# Nanobody mutations against Nosema mRNA-decapping enzyme 1B

Target, mRNA-decapping enzyme 1B from Nosema: MKKYIQDNLVKRHIRSLDSNANKILFYTKTSSVYKHKCNAWEETGIEGTCIIYNQFFTNLKVICVLNRKKKDDFFLCIERNMKITREGNIVIIINTRTSEVYGMWFCESETIDEVIRILNN

Starting nanobody and first reference (numbered sequentially): QVQLVESGGGLVQAGGSLRLSCVVSGSGFLIDTVGWYRQAPGKQRELVAAIGFLDVTEYVDSVKGRFTISKDNAKKTVYLQMNSLKPEDTADYFCNLRIVFRGRRDVWGQGTQVTVSS

Modelled complex:
Amino acid sequence: MKKYIQDNLVKRHIRSLDSNANKILFYTKTSSVYKHKCNAWEETGIEGTCIIYNQFFTNLKVICVLNRKKKDDFFLCIERNMKITREGNIVIIINTRTSEVYGMWFCESETIDEVIRILNN
Amino acid sequence: QVQLVESGGGLVQAGGSLRLSCVVSGSGFLIDTVGWYRQAPGKQRELVAAIGFLDVTEYVDSVKGRFTISKDNAKKTVYLQMNSLKPEDTADYFCNLRIVFRGRRDVWGQGTQVTVSS
Repeated sequence: MKKYIQDNLVKRHIRSLDSNANKILFYTKTSSVYKHKCNAWEETGIEGTCIIYNQFFTNLKVICVLNRKKKDDFFLCIERNMKITREGNIVIIINTRTSEVYGMWFCESETIDEVIRILNN
Repeated sequence: QVQLVESGGGLVQAGGSLRLSCVVSGSGFLIDTVGWYRQAPGKQRELVAAIGFLDVTEYVDSVKGRFTISKDNAKKTVYLQMNSLKPEDTADYFCNLRIVFRGRRDVWGQGTQVTVSS
């Protein structure tokens, strides 16, 4: 009962931020976002609930982090040119076209496996 | 806990070669660079070579063309191939890991001695 209500509240919130959002595929309470730039990792300050959803028509997946700290939220559309790998409790996402690189930390190892499975499907 | 274990040091004749290895253990952090520093007696520790996440390398001028840094991500090992060794390369060689997780910090190995004789 409460999970059903929570899922609907999360879905409505995501759609207010991305009108193309279709189905929620996965979510977890805590993720931290890092960006690799200028040959170093940068802490973005983005930490919060991580949600993976797909978009209407394209069926492309979006991974996002709803920032708990009042900065901008993180949204990343997963395109075919992206390479997704694992380093411990961190998912590494490399855009091979633009050379942008993100690291997404998750608390539990099982979360990492599930995230990678979803994003590579 | 992050640990670094160096190996491969020793005594070698000038003109010879050695390969240093550094095995990185631990998880839950992002790696900016992994590298090698050296310190001769009475001198400050200096960068020798570093390799970044995207395989960008950096070398001190005095070793360019003679030393090669590389990594094996599957073995979590960083190598320093040292060729055409000179007596002035004699030093303690330290593996360094620059990591990011809730702040940036350096992790150091215990070092391995390289002695190059004439």

All structures and binding changes described here were computed predictions, not measurements.

## I31W and G103N

Scoring I31W with G103N suggested poorer binding to the target. In the reference, I31 (CDR1) and G103 (CDR3) made backbone hydrogen bonds to target W41 and E43, respectively. The mutant could not be placed reliably, so crowding by the larger side chains was only a possible explanation.

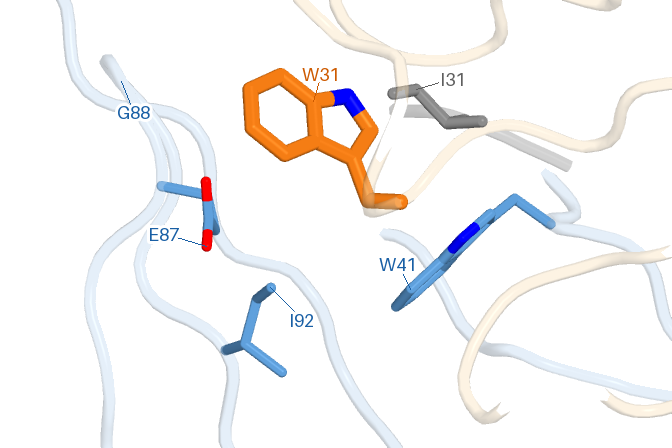
I31W near target W41, E87, G88 and I92, with the old side chain gray, the new one orange and target residues blue. Here and below, any dashes link polar atoms that lie close in one sampled model; a bond that most other predictions lack is treated as absent in the text.

## L30I and R102G

In mutant L30I/R102G, predicted binding was diminished. Binder L30 (CDR1) had rested against target Y34, W41 and I90, while R102 (CDR3) only grazed the target. Altered packing or a more flexible CDR3 might have been responsible, but no dependable structure emerged.

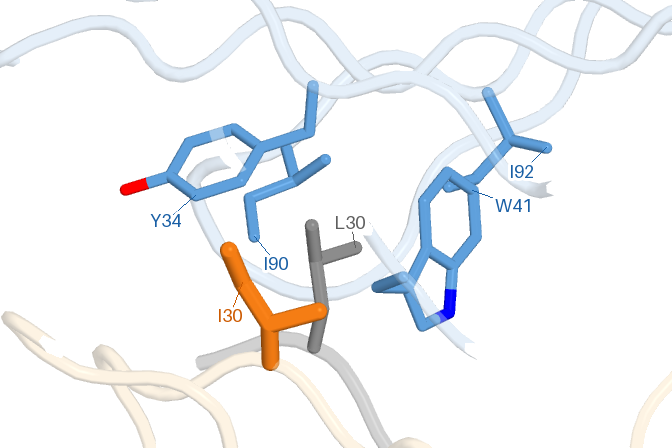
L30I laid onto the reference pose, near target Y34, W41, I90 and I92.

## G28I and L30M

The G28I/L30M mutant was scored against the reference, and its predicted binding was judged better. In CDR1, I28 gained packing against target N89 and a backbone hydrogen bond to target W105. Binder M30 kept leucine's contacts and also reached target G103.

Binder V100 gained a backbone hydrogen bond to target Y34, though I31 lost its bond to target W41, and binder L54 and V100 lost some packing. The added nonpolar surface in CDR1 may have outweighed these losses. This mutant became the reference.

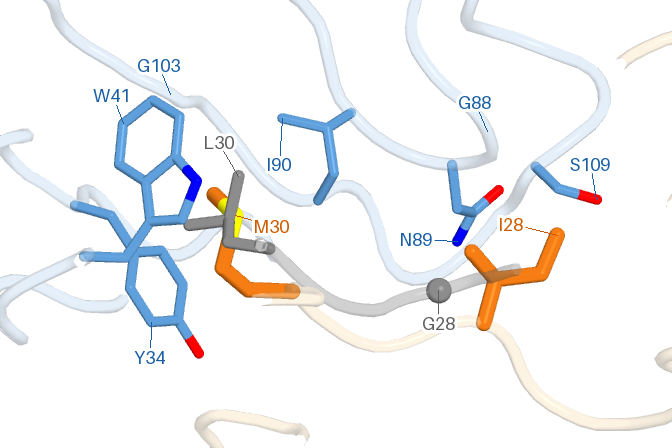
G28I and L30M among target Y34, W41, N89, I90 and G103.

## G52Y and V56A

Predicted binding after G52Y and V56A was tentatively reduced. Neither CDR2 position had made steady contact before, and the new Y52 only brushed target N39. Binder I31 regained its backbone bond to target W41, but I28 came away from target N89, which may have cost more.

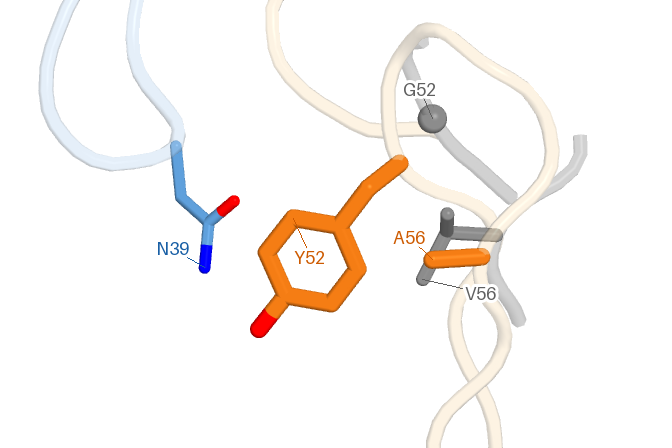
G52Y and V56A beside target N39.

## F29D and F53R

The F29D/F53R mutant was predicted to be a far worse binder than the reference. F29 (CDR1) had only skimmed target W105, whereas F53 (CDR2) sat among target H36, W41, I92 and V101. Putting a charge into that largely nonpolar patch was a plausible cause, though the mutant's placement was uncertain and F29D could have contributed.

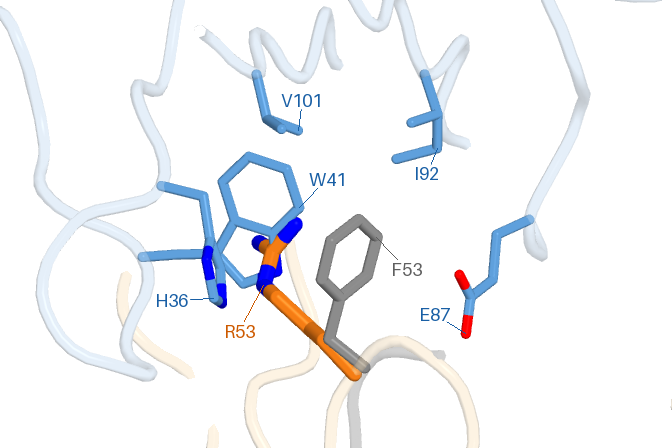
F53R laid onto the reference pose, near target H36, W41, I92 and V101.

## T33A, G52Y and V56A

Scoring T33A (CDR1) with G52Y and V56A suggested poorer binding. None of these positions touched the target steadily before or after. Binder I28 again lost its packing against target N89, hinting at an indirect effect.

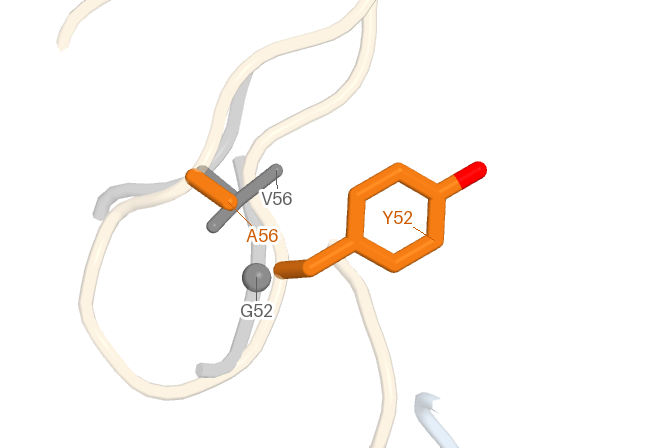
G52Y and V56A, with no target residue close enough to be drawn.

## F29V and M30Y

In mutant F29V/M30Y, predicted binding was greatly diminished, and the complex could not be modelled with confidence. Flexible M30 had fitted among target Y34, W41, I90 and G103, where a rigid tyrosine ring may have lacked room. F29 had little target contact but might have supported the shape of CDR1.

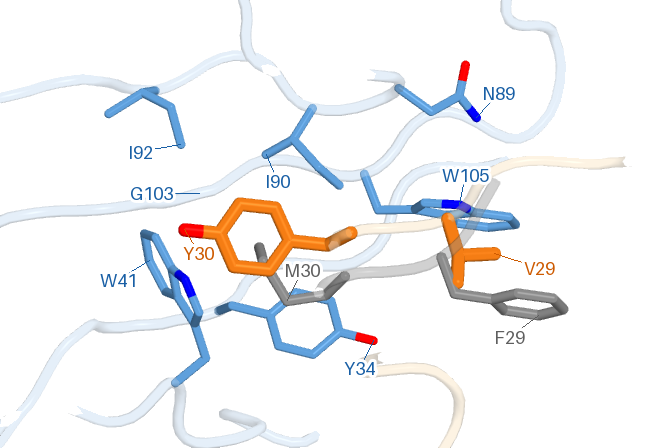
M30Y and F29V laid onto the reference pose, near target Y34, W41, I90 and W105.

## F53Y and R102T

Scored against the reference, the F53Y/R102T mutant was predicted to bind far worse. Tyrosine added a hydroxyl where F53 had met mostly nonpolar residues. Binder R102 had made a backbone hydrogen bond to target E43 while lying near the like charge of target K69. Any relief from removing that repulsion was apparently outweighed, and no reliable pose was found.

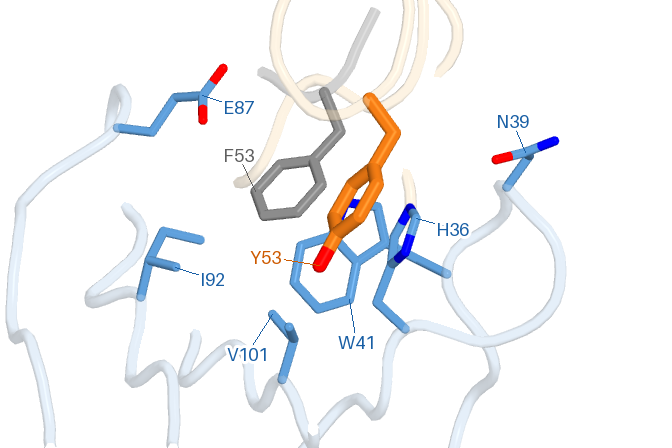
F53Y laid onto the reference pose, near target H36, W41, I92 and V101.

## D32N, T33A and G52Y

Predicted binding after D32N, T33A and G52Y was greatly improved, and the pose shifted. D32 (CDR1) had hydrogen-bonded to the backbone of target W41, but neither N32 nor A33 held a steady contact. Binder Y52 now lay against target N39.

CDR1 gave up contacts with target N89, W105 and Y34 and gathered around target E87, with packing from I28 and backbone hydrogen bonds from F29 and M30. Removing aspartate's charge may have eased the approach to this glutamate. However, the mutant differed from T33A/G52Y/V56A both in carrying D32N and in keeping V56, so neither could take sole credit. It became the reference.

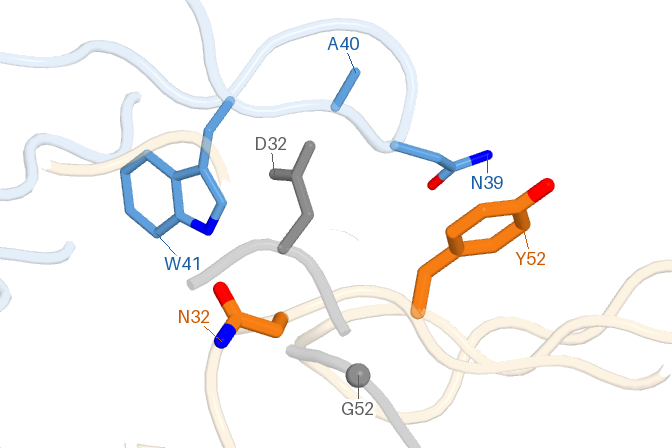
D32N and G52Y beside target N39, A40 and W41.

## M30I and R104K

The M30I/R104K mutant was predicted to be a better binder than the reference. I30 kept methionine's packing and backbone bond with target E87, while K104 (CDR3) lost arginine's hydrogen bond to the backbone of target W41. These contacts did not explain the gain. Isoleucine at position 30 had earlier fared worse, but alongside R102G and before the pose shifted. Both mutations were carried into the new reference.

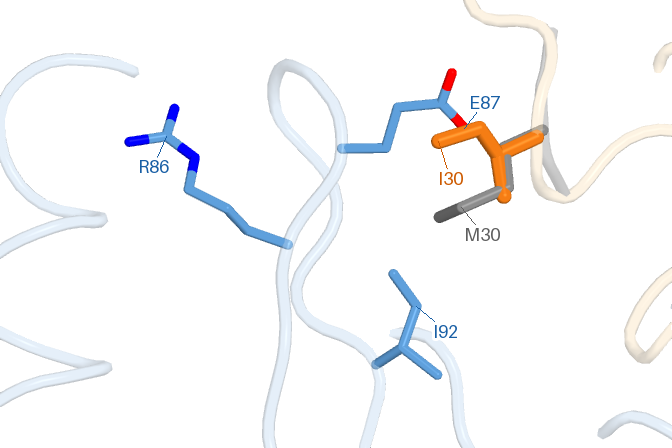
M30I near target R86, E87 and I92.

## F53V and R102N

Scoring F53V with R102N suggested much poorer binding, with no trustworthy placement. In the reference, R102 now formed a salt bridge with target E47, a hydrogen bond to target S32 and a backbone bond to target Y34, and leaned on target W105. Asparagine lacked that charge and reach, and valine probably underfilled the patch occupied by F53.

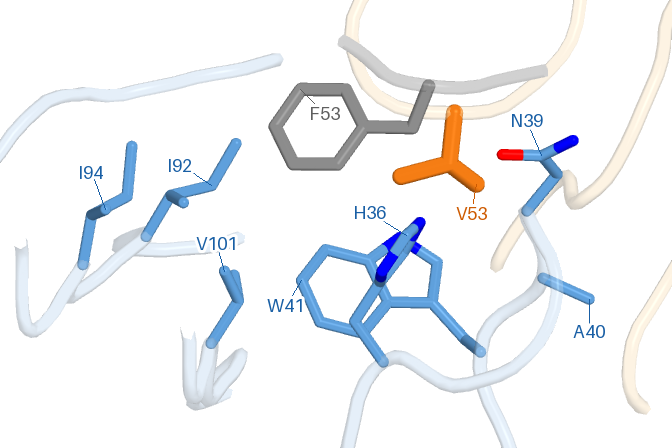
F53V near target H36, W41, I92 and V101.

## Y52L and F101L

In mutant Y52L/F101L, predicted binding was sharply diminished. L52 scarcely reached target N39. In CDR3, L101 kept phenylalanine's contacts with target Y34, W41 and I90 but not target G103. Binder I31 and V100 also lost packing against target I90 and Y34, respectively, suggesting that the smaller side chains loosened the wider interface.

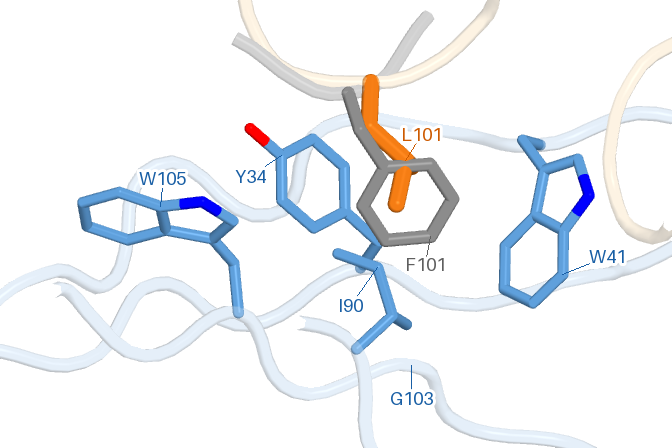
F101L among target Y34, W41, I90, G103 and W105.

## F29K and F101M

The F29K/F101M mutant was compared with the reference, and its predicted binding was judged far worse. F29 had made a backbone bond to target E87, and F101 had rested against target Y34 and W41. Lysine may have unsettled CDR1, or methionine may have been a poor substitute for a flat ring. The modelled complex was too uncertain to tell.

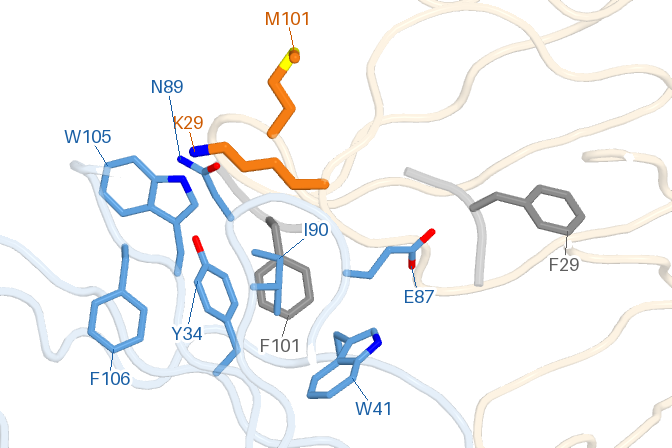
F29K and F101M laid onto the reference pose, near target Y34, W41, E87 and I90.

## I31K and V100I

Predicted binding after I31K and V100I was greatly reduced, with no settled pose. I31 had made backbone bonds to target W41 and E87 and nestled among target W41, I90 and I92, probably a poor place for a charge. V100 (CDR3) had lain against target Y34 and W41, where extra bulk might not have fitted.

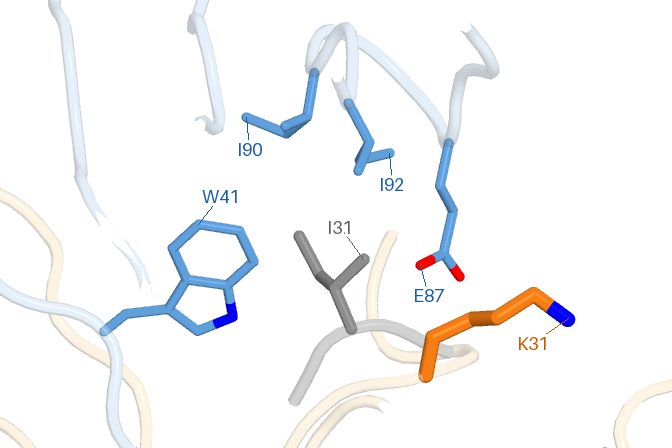
I31K laid onto the reference pose, near target W41, E87, I90 and I92.

## I30N and F101E

The I30N/F101E mutant was expected to be a far worse binder than the reference, and it adopted a different pose. N30 met target H13 instead of E87, and E101 found no steady partner. Swapping nonpolar side chains for polar ones probably removed much of what had favored the original site.

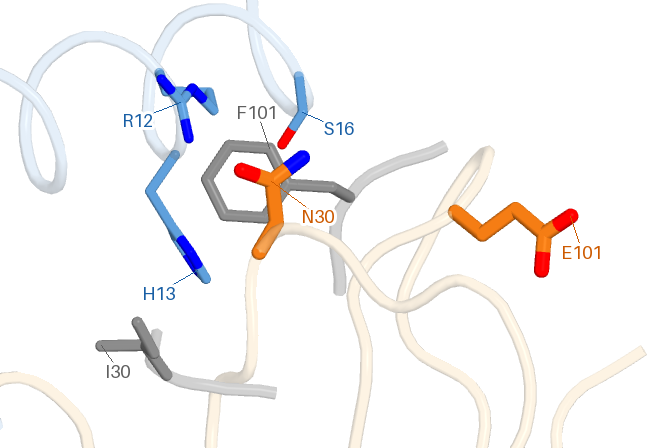
F101E and I30N, with the old binder laid onto the new pose, near target R12, H13 and S16.

## I30F and V56G

Scoring I30F with V56G suggested much poorer binding. F30 retained the contacts with target E87 and even added target I92, while G56 lost most of valine's contact with target N39. Glycine may have loosened CDR2, or the larger ring may have strained CDR1.

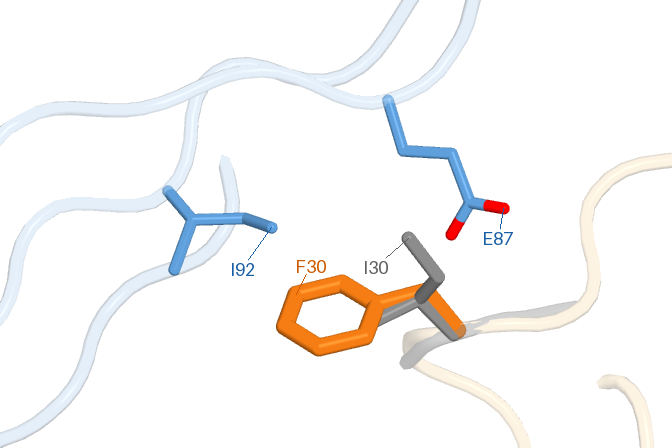
I30F beside target E87 and I92.

## I28K and V100A

In mutant I28K/V100A, predicted binding was strongly diminished, and its position on the target was unresolved. I28 had rested against target E87, but offering an opposite charge there did not rescue this pair of mutations. Alanine probably covered less of target Y34 and W41 than V100 had.

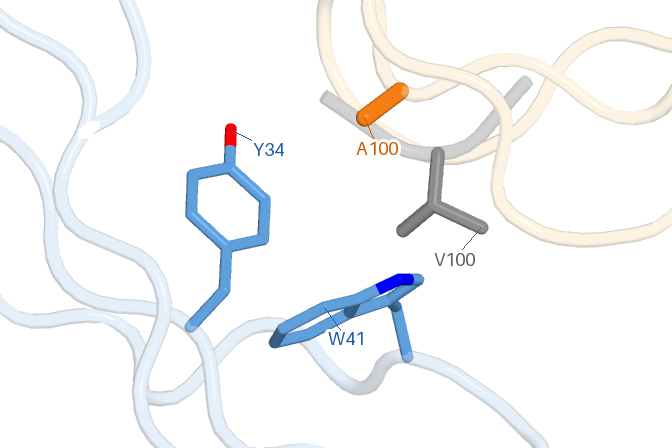
V100A laid onto the reference pose, beside target Y34 and W41.

## I28F and F53Y

Scored against the reference, the I28F/F53Y mutant was predicted to bind far worse. F28 contacted target I90 in place of E87, while Y53 kept all of phenylalanine's partners. Both mutants containing F53Y fared badly, consistent with a cost for burying the hydroxyl, although neither isolated it.

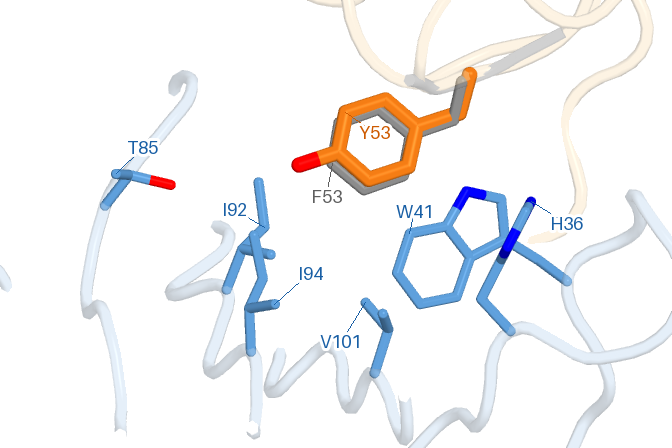
F53Y among target H36, W41, I92 and V101.

## I28F, I30G and Y52A

Predicted binding after I28F, I30G and Y52A was greatly reduced. A52 still contacted target N39, but F28 and G30 only grazed target E87. Binder positions 29 to 31 lost their backbone bonds to that glutamate, and I31 now leaned on it while leaving target W41's side chain. A disrupted CDR1 was the likely cause.

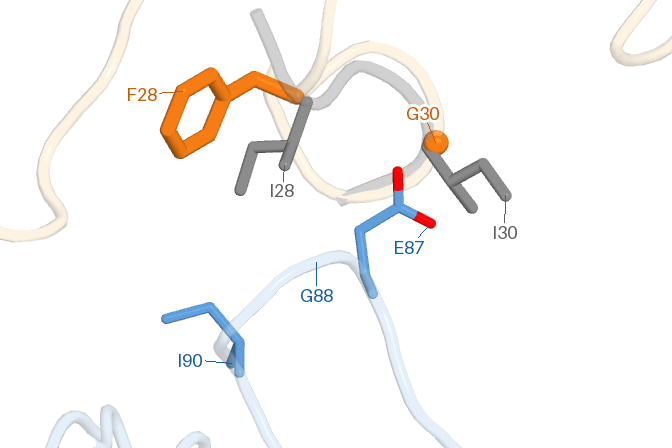
I28F and I30G near target E87, G88 and I90.

## G28I, L30I, D32N, T33A, G52Y and R104K combined

The best design was the reference established by M30I/R104K. It had a confidently modelled interface and was predicted to bind far better than the starting nanobody.

Final sequence: QVQLVESGGGLVQAGGSLRLSCVVSGSIFIINAVGWYRQAPGKQRELVAAIYFLDVTEYVDSVKGRFTISKDNAKKTVYLQMNSLKPEDTADYFCNLRIVFRGKRDVWGQGTQVTVSS

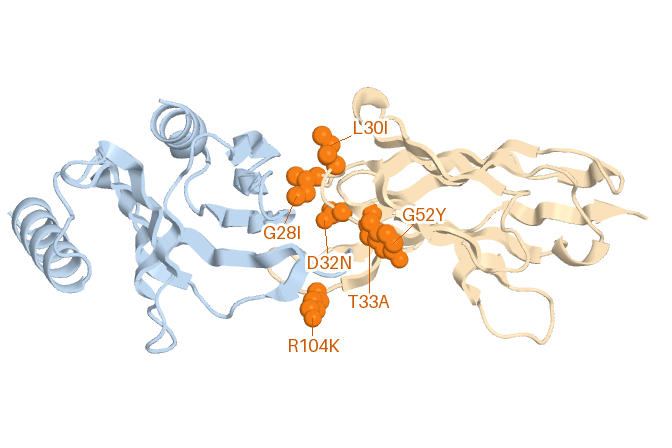
The whole final complex, with the target pale blue, the binder pale orange and side chains that differ from the start as orange spheres.

## What the predictions favored

The predictions favored nonpolar cover for the target strands around Y34, W41, I90 and I92. On the binder, this came from phenylalanines at 53 and 101 and the compact, branched I31 and V100. In CDR1, isoleucines at 28 and 30 lay against target E87, while positions 29 to 31 held it through backbone hydrogen bonds, with a neutral residue at 32. Binder Y52 and V56 covered target N39, and the long, positive R102 reached target E47.

The predictions disfavored mutants that put charge or polarity at binder positions 28 to 31, 53 or 101, placed aromatic rings at 28 or 30, or shrank the side chains at 52, 53, 56 or 100 to 102. Because mutations were always tested in combination, each single-position preference remained an inference.